Fitting an antibody to the strands of a DUF3019 protein

A binding site made mostly of beta strands poses a mixed chemical problem. Exposed backbone needs hydrogen-bond partners, greasy side chains need cover, and the charges scattered among them resist being taken out of water. Here that site belongs to a DUF3019 domain-containing protein from Pseudoalteromonas, and the binder is an antibody Fv. Every structure and outcome below is a computed prediction, and none comes from an experiment.

Target sequence: MCFRLALALIGTTVFPSASLAQQTTPPTHALLATPNTCVALRQGRTCYSDIELQWQVANDAAYCIREQTKQQPLHCWQGQRQGYIIVDFASPKAVRFELFPRASGETIADTEVRVQWVYTNGQKKRRWRLF

Starting design: VH: QVQLVQSGAEVKKPGSSVKVSCKASGGSFSKRYVSWVRQAPGQGLEWMGRILPYLGLANYAQKFQGRVTITADKSTSTAYMELSSLRSEDTAVYYCARLKLRIDSGGSFYYLGVWGQGTAVTVSS VL: DIQMTQSPSSLSASVGDRVTITCRASQSIDNDLSWYQQKPGKAPKLLIYAASTLQSGVPSRFSGSGSGTDFTLTITSLQPEDFATYYCQQYYNEPWTFGQGTKVEIK

Here is the predicted structure of the unmutated complex.
């Protein structure tokens, strides 16, 4: 039916400035960590942060989020196309999170929380002072 | 920093219902799980279920399915547990606890990190 | 449901003693196990998660070990404040279940 194609074309008239996110189809699946960086005092130290994991999914199927190295998912849901959960991050190194449909188990989006240090090789980094 | 404050003790008759409240102060309420655990006098701990308030969706232990309802009110940062068709064996202290979803280099782990003070519920025969 | 069986149900020990409490799962739970301490009239307090990871602020005399089905909580030098009941808890599958508890009495 031609009418549904016409509605899609109208949507493109609203997106002159957003050449990437709006000119491409909106991401049907997304996982975002906020913050995506945890800052520790010294290299090798455990970094502690509350991390908000935000998801978007295309349909009302069942989905899960897992930490990359763990088989059991940390959060699963169904029928919610977007949402949030807070996790308590405590790692000396970067951690990757994966979004996957429960049915397939195949990763469809991911995000990483990185760990950075104020002091590397005994020298202080200036980045933490911008806060 | 996060505190959970529960409603006061209650005495109930068999066949009635009880609704226990759990008010959170500090931290984010809606984006973290709240669990309910009970403890009968002189007995161990029994997990009843949990809710993620942002979604309003609860999961229940099968033993309580059909008798327990766990809800949350985001505007007041309050979770609720309602247990119906009360029996004498439902006499217990009822705890709410905030589930911590810990992520470290070894993976993801759950634990009940912050507990309410408990609510004594007595079901008199 | 995964059943958690603690041993012993109670014990008496002297200050300075090494105390060992065991917890057995009815199926493998990898390392998805926590230990809690509960004193009379108080809510439980987390000691250990992930079988062996000590919670911040918990004295180093507490330690946990094990994986799969067999787990151990050890107190290497029992103190008067360690008089309490101890619970293991699995979080591998819902419903999350607790052991029946081990009461430690100081004598």
């Amino acid at each position: 039916m031609c009418f549904r194609l016409a509605l899609a074309l109208i949507g493109t008239t609203v997106f002159p400035s957003a050449s990437l996110a709006q000119q491409t189809t909106p991401p049907t699946h997304a996982l975002l960590a906020t913050p995506n960086t945890c800052v520790a005092l010294r290299q090798g130290r455990t970094c502690y942060s509350d991390i908000e994991l935000q998801w978007q999914v295309a349909n009302d199927a069942a989905y899960c989020i897992r930490e990359q190295t763990k088989q059991q998912p940390l959060h699963c849901w169904q029928g919610q196309r977007q949402g949030y959960i807070i996790v308590d991050f405590a790692s000396p190194k970067a951690v990757r999170f994966e979004l996957f449909p429960r049915a397939s188990g195949e990763t469809i989006a991911d995000t990483e929380v990185r760990v950075q240090w104020v002091y590397t090789n005994g020298q202080k980094k200036r980045r933490w002072r911008l806060f | 920093q996060v505190q959970l404050v529960q409603s006061g003790a209650e005495v109930k008759k068999p066949g009635s219902s009880v609704k226990v409240s759990c008010k959170a102060s500090g931290g984010s309420f809606s984006k973290r799980y709240v669990s309910w655990v009970r403890q009968a006098p002189g007995q161990g701990l029994e997990w009843m279920g949990r809710i993620l308030p942002y979604l309003g969706l609860a999961n229940y232990a099968q033993k309580f399915q059909g008798r327990v309802t766990i809800t949350a009110d985001k505007s007041t940062s309050t979770a609720y547990m309602e247990l119906s068709s009360l029996r004498s064996e439902d006499t217990a202290v009822y705890y709410c606890a905030r589930l911590k979803l810990r992520i470290d280099s070894g993976g993801s782990f759950y634990y009940l990190g912050v507990w309410g003070q408990g609510t004594a519920v007595t079901v008199s025969s | 449901d995964i059943q958690m069986t603690q041993s012993p149900s109670s014990l008496s020990a002297s200050v300075g003693d090494r105390v060992t409490i065991t917890c057995r799962a009815s199926q493998s739970i990898d390392n998805d196990l926590s230990w809690y301490q509960q004193k009379p009239g108080k809510a439980p307090k987390l000691l250990i998660y992930a079988a062996s990871t000590l919670q911040s602020g918990v004295p180093s005399r507490f330690s946990g070990s094990g994986s799969g089905t067999d787990f151990t909580l050890t107190i290497t030098s029992l103190q008067p404040e360690d008089f309490a009941t101890y619970y293991c808890q699995q979080y591998y599958n819902e419903p999350w279940t607790f052991g029946q508890g081990t009461k430690v009495e100081i004598k």

Residues are numbered sequentially along each chain, with no antibody numbering scheme. At the start, heavy-chain CDR-H3 pairs its backbone with target D88 and A90, CDR-H1 meets the target acids D50, E52 and D88, and the light chain reaches target K70 and Q72. Each trial is built on and compared with the best design so far, the parent sequence.

Trial 1 combines heavy-chain R32H and Y54S with light-chain Y92L, and the predicted verdict is reduced binding. In the parent sequence, the arginine forms salt bridges with target D50 and D88, heavy-chain Y54 rests on target G83 and Y84, and light-chain Y92 bonds through its backbone to target Q72. The variant cannot be placed reliably, so its contacts are unknown.

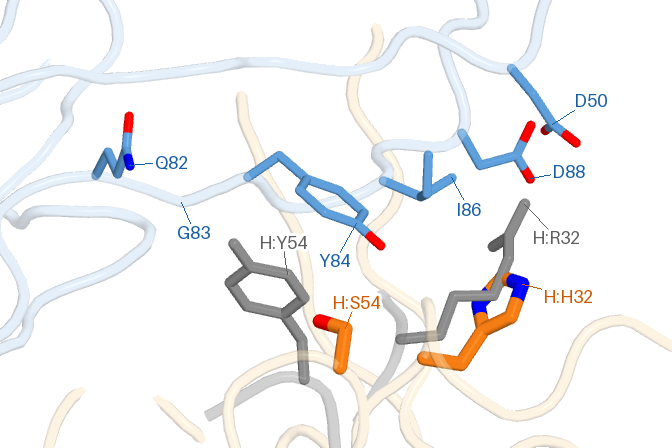
Heavy-chain R32H and Y54S near target D50, Y84 and D88, with old side chains gray, new ones orange and target residues blue. Only one of the repeated predictions is pictured each time, with dashes for its possible hydrogen bonds; only those that persist from model to model count as bonds in the text.

In trial 2, with heavy-chain Y54D, I103T and G106D, modelled binding comes out weaker. The original isoleucine sits among target V87, F89, V95 and F97, a greasy patch that threonine probably suits less well. With no dependable structure for this variant, contacts cannot settle the cause.

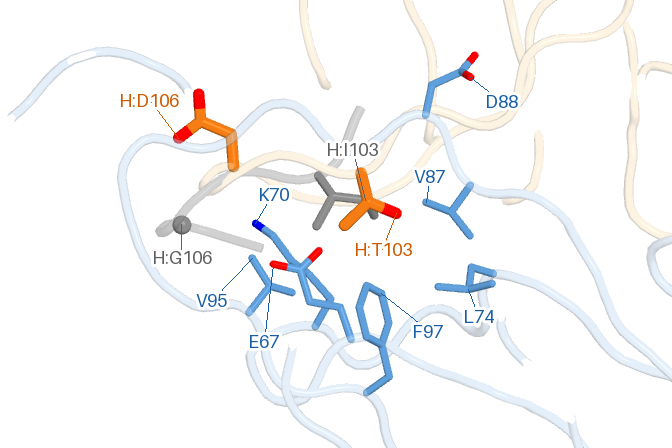
Heavy-chain I103T and G106D with target K70, V87, V95 and F97.

With heavy-chain K100N in trial 3, the predicted association improves greatly, and the replacement is carried forward. Lysine's packing and salt bridge with target D88 give way to a hydrogen bond from asparagine. Since heavy-chain R32 already pairs with that acid, a short neutral partner may avoid crowding positive charges around it.

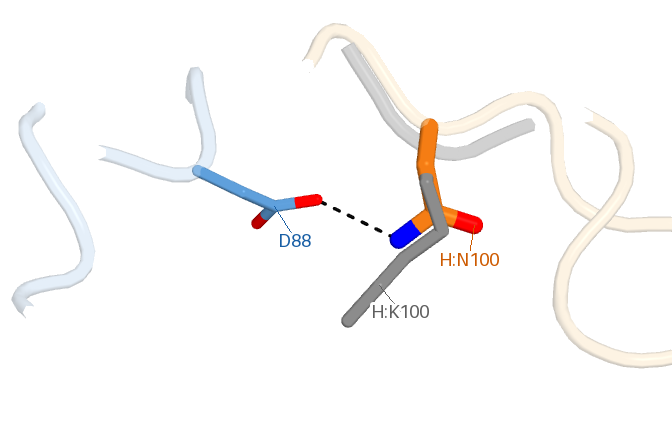
Heavy-chain K100N beside target D88.

Trial 4 tests heavy-chain I103V, and the computed verdict is essentially unchanged binding. Valine keeps the backbone bonds and still covers target V87 and F97, trading F89 and V95 for L74. A smaller branched hydrophobe seems tolerable, but the parent sequence stays.

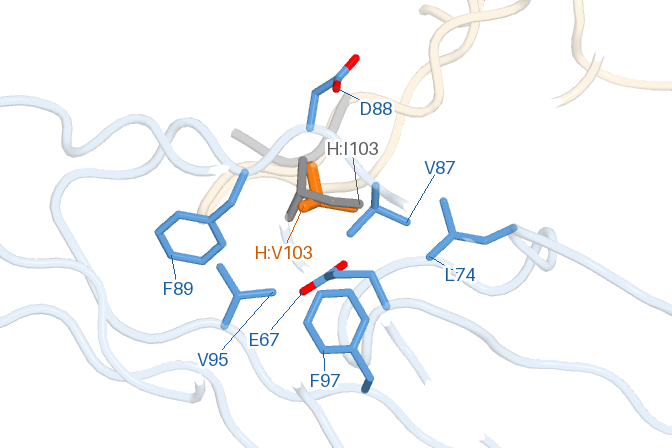
Heavy-chain I103V among target L74, V87, F89, V95 and F97.

In trial 5, with heavy-chain S28F, S108A and Y111R, predicted binding comes out far weaker. Phenylalanine meets target I86, alanine touches target E67 while keeping the backbone bond to K70, and arginine forms a salt bridge with target D88. These gains do not explain the loss, though extra positive charge near D88 may be unwelcome.

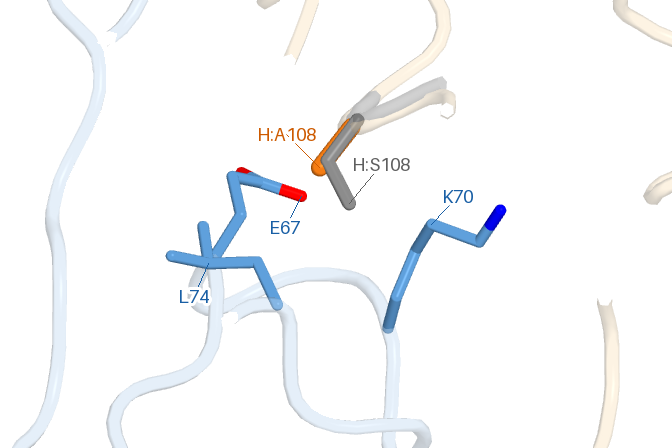
Heavy-chain S108A with target E67, K70 and L74.

With heavy-chain L101I and Y110R in trial 6, the modelled association seems to improve, and both are kept. Isoleucine retains the backbone bond to target D88 and contact with I85 and V87, but leaves L74. Arginine only grazes target P73 and L74, whereas tyrosine bonds to the L74 backbone. The gain has no evident source in these contacts.

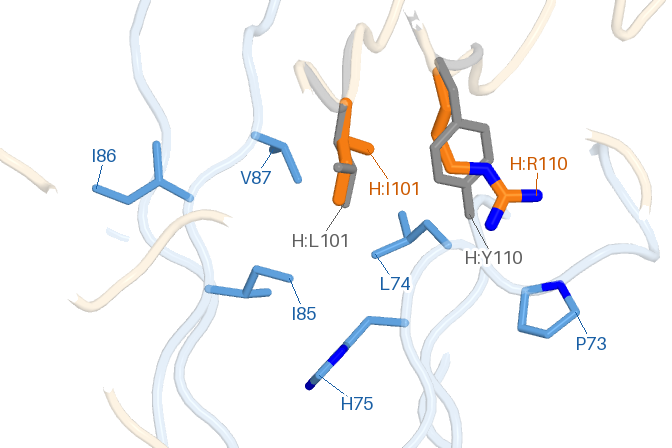
Heavy-chain L101I and Y110R with target P73, L74, I85 and V87.

Trial 7 brings heavy-chain Y33I and D104S with light-chain N93H, and the predicted verdict is little change, so none is kept. Isoleucine still covers target I85 but cannot hydrogen-bond to H75, and serine stays peripheral. Histidine drops a bond to target Q72 while light-chain Y92 gains one, perhaps compensating.

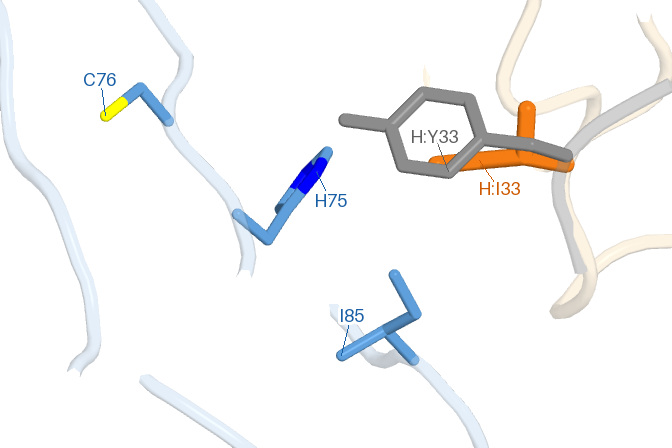
Heavy-chain Y33I near target H75, C76 and I85.

In trial 8, with heavy-chain L52F and L55D and light-chain T53I, computed binding comes out stronger, and all three join the parent sequence. In CDR-H2, phenylalanine presses against target H75 and I85, which leucine hardly reaches. Aspartate keeps target Q80 but lets go of W55, and the light-chain position makes no lasting contact. Heavy-chain K31, Y33 and Y54 also gain packing, suggesting a snugger fit overall.

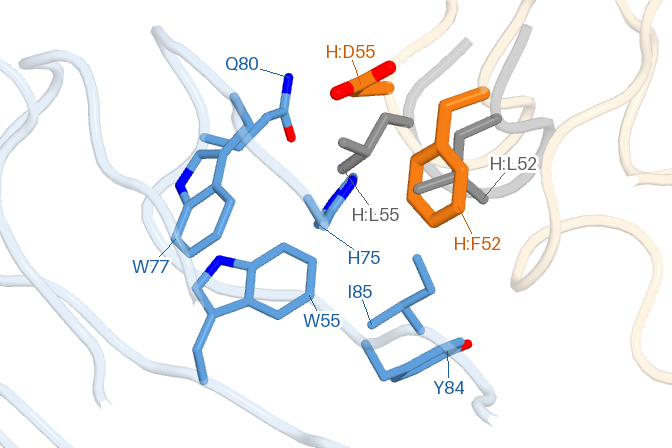
Heavy-chain L52F and L55D with target W55, H75, Q80 and I85.

With heavy-chain S30L and I103N in trial 9, the predicted association deteriorates sharply. Heavy-chain position 30 has no stable contact either way. Asparagine preserves the backbone bonds but loses target V87, F89 and V95, so a polar amide in the greasy patch is the likely problem.

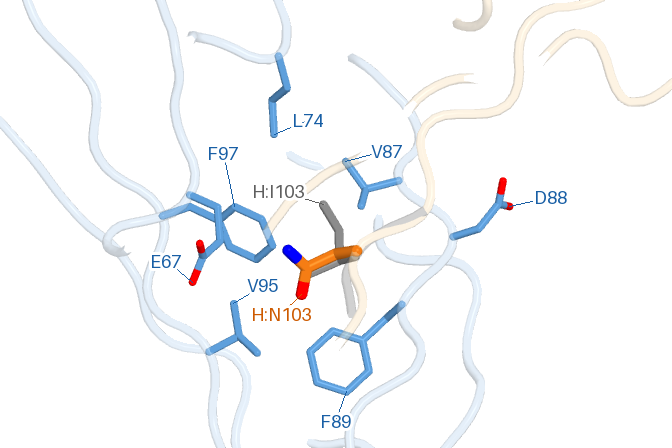
Heavy-chain I103N among target V87, F89, V95 and F97.

Trial 10 joins heavy-chain F52Y and D55L to light-chain D32E, and the modelled verdict is greatly reduced binding. Tyrosine adds a bond to the target Y84 backbone, leucine reaches target W55 and W77, and glutamate keeps the salt bridge to target K70. Elsewhere, heavy-chain Y54 loses packing with target Q82, and heavy-chain R110 loses a bond it now makes in the parent sequence to the target L74 backbone. The local gains may disturb the wider fit.

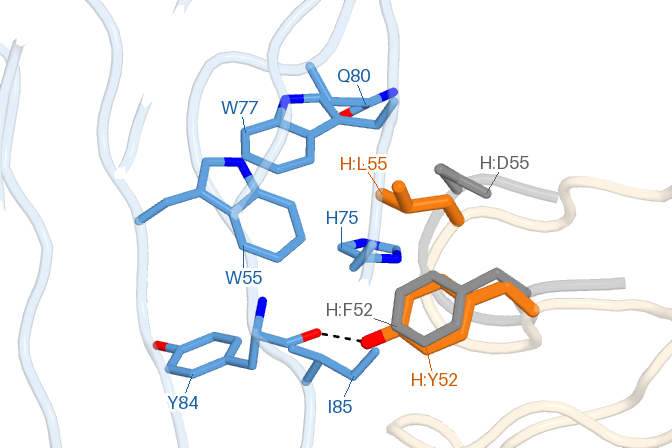
Heavy-chain F52Y and D55L with target W55, H75, W77 and Y84.

In trial 11, with heavy-chain R32E and Y111K, predicted binding comes out far weaker. The salt bridges from heavy-chain position 32 to target D50 and D88 vanish, and the new lysine finds no steady partner. Heavy-chain R102 takes up D88, but heavy-chain N100 loses its bond there. Repulsion between glutamate and the target's acids is a plausible cause.

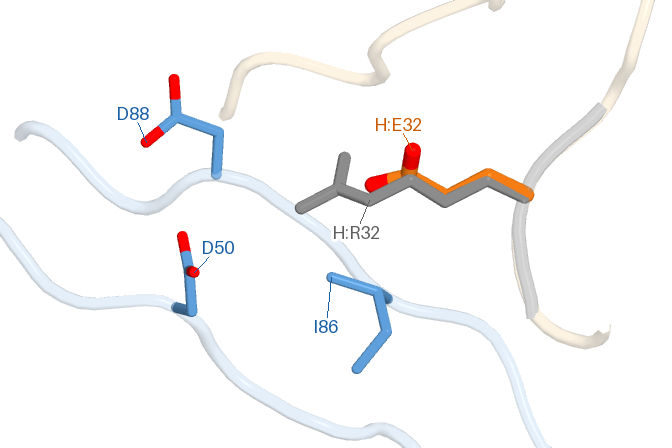
Heavy-chain R32E near target D50, I86 and D88.

With heavy-chain I101M and G107T in trial 12, the computed association deteriorates badly. Methionine leaves target V87 for L74 and I85, heavy-chain R102 stops packing against target D88, and threonine remains marginal. Either the longer side chain or the loss of glycine's flexibility could unsettle CDR-H3.

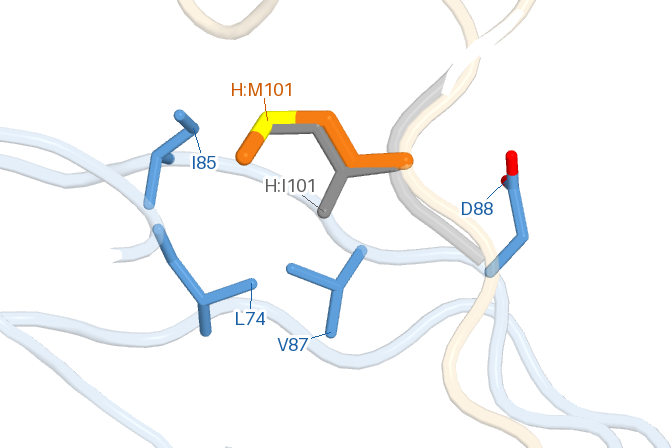
Heavy-chain I101M with target L74, I85, V87 and D88.

Trial 13 makes heavy-chain Y54S and R110Y with light-chain N31D, and the predicted verdict is much reduced binding. Serine gives up target Q82, G83 and Y84. The new tyrosine touches target F3 and L74 and bonds to the P73 backbone, while aspartate makes no stable contact. The light chain also loses its bonds to target K70 and Q72, so the damage appears widely spread.

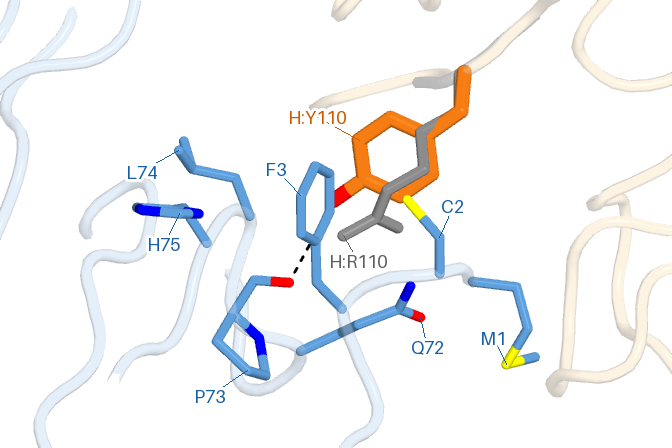
Heavy-chain R110Y near target F3, P73 and L74.

In trial 14, with heavy-chain D104Y, G106L and F109W, modelled binding comes out far weaker. All three original residues merely brush the target. Tyrosine now lies against target S91 and P92, the others stay marginal, and light-chain Y92 loses its backbone bond to target Q72. Added bulk may strain CDR-H3, though the contacts explain little.

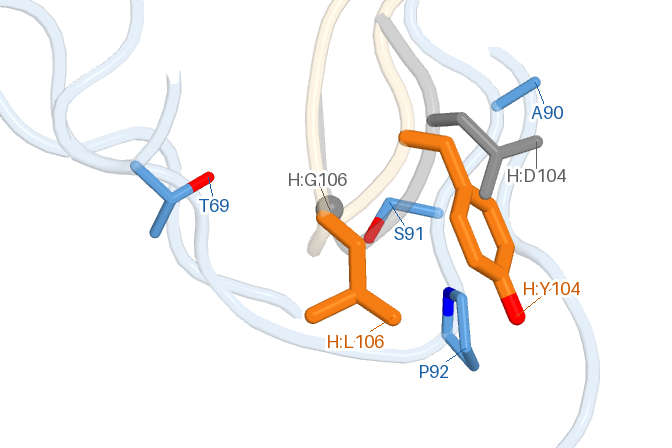
Heavy-chain D104Y and G106L with target T69, S91 and P92.

With heavy-chain S108Q and light-chain D32Q in trial 15, the predicted association seems to deteriorate. Target K70 loses both the serine's backbone bond and the aspartate's salt bridge. New bonds from heavy-chain Q108 to target Q72 and from heavy-chain G106 to K70 apparently fall short of replacing them.

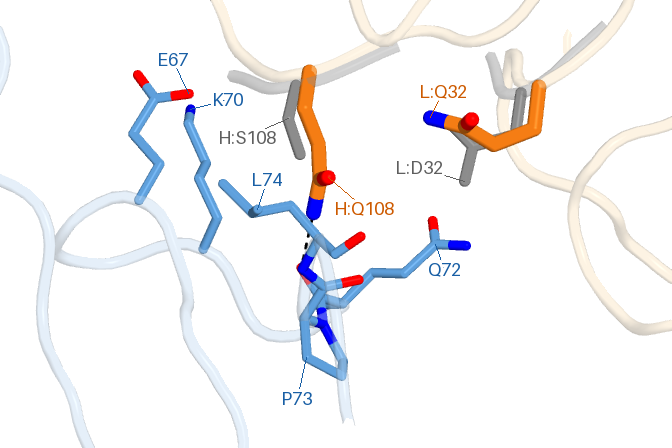
Heavy-chain S108Q and light-chain D32Q with target K70, Q72 and L74.

Trial 16 combines heavy-chain I101Y, I103V and R110S, and the computed verdict is greatly reduced binding. Tyrosine spreads across target L74, H75, I85 and V87, but heavy-chain K31 and Y33 lose I85, and K31 loses its backbone bond to target I86. Serine forfeits the bonds to target P73 and L74. Since valine alone is tolerated in trial 4, the other replacements are the likelier causes.

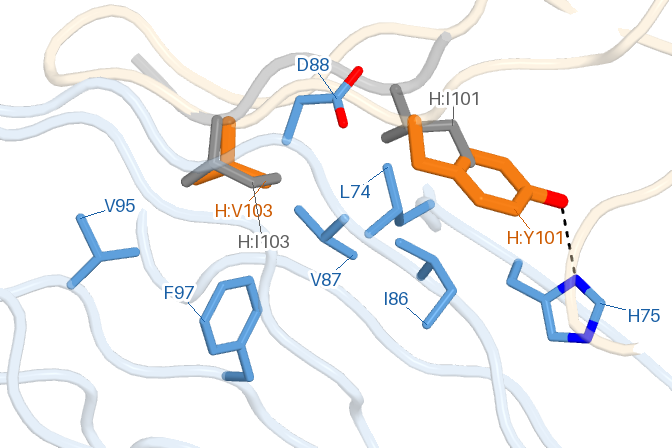
Heavy-chain I101Y and I103V with target H75, V87, V95 and F97.

The best design overall is that of trial 8, carrying heavy-chain L52F, L55D, K100N, L101I and Y110R with light-chain T53I. Its interface is modelled with confidence, and its predicted binding is far better than that of the starting design.

Final design: VH: QVQLVQSGAEVKKPGSSVKVSCKASGGSFSKRYVSWVRQAPGQGLEWMGRIFPYDGLANYAQKFQGRVTITADKSTSTAYMELSSLRSEDTAVYYCARLNIRIDSGGSFRYLGVWGQGTAVTVSS VL: DIQMTQSPSSLSASVGDRVTITCRASQSIDNDLSWYQQKPGKAPKLLIYAASILQSGVPSRFSGSGSGTDFTLTITSLQPEDFATYYCQQYYNEPWTFGQGTKVEIK

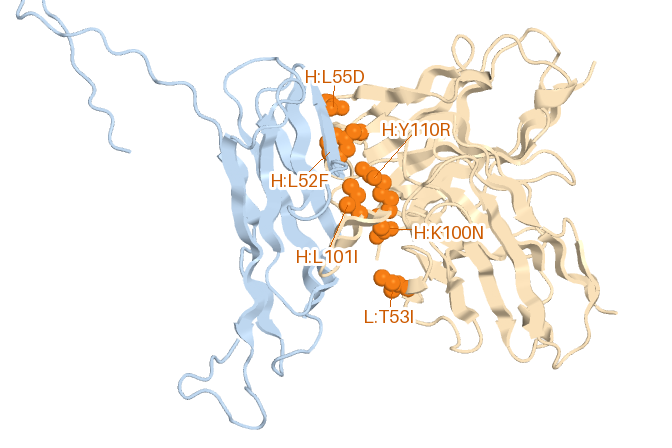
The whole final complex, with the target pale blue, the binder pale orange and side chains that differ from the start as orange spheres.

For this target, the predictions favor a CDR-H3 that pairs its backbone with target D88 and A90 and sets isoleucine or valine at heavy-chain 103 against target V87 and F97. Around the target's acids, they favor arginine at heavy-chain 32 and neutral asparagine at heavy-chain 100, the only gain traced to a single replacement. Heavy-chain K31, never varied, adds a salt bridge to target E52 and a backbone bond to I86.

The other preferences rest on combined replacements and are less certain. On the heavy chain, they are phenylalanine at 52 against target H75 and I85, tyrosine at 54 along target Q82 to Y84, isoleucine at 101 on target V87, and arginine at 110 beside the target P73 and L74 backbone. On the light chain, aspartate at 32 is the favored partner for target K70. The predictions argue against polar side chains at heavy-chain 103, an acid at heavy-chain 32 and extra bulk at heavy-chain 101 or the tip of CDR-H3, even where that bulk brings new contacts.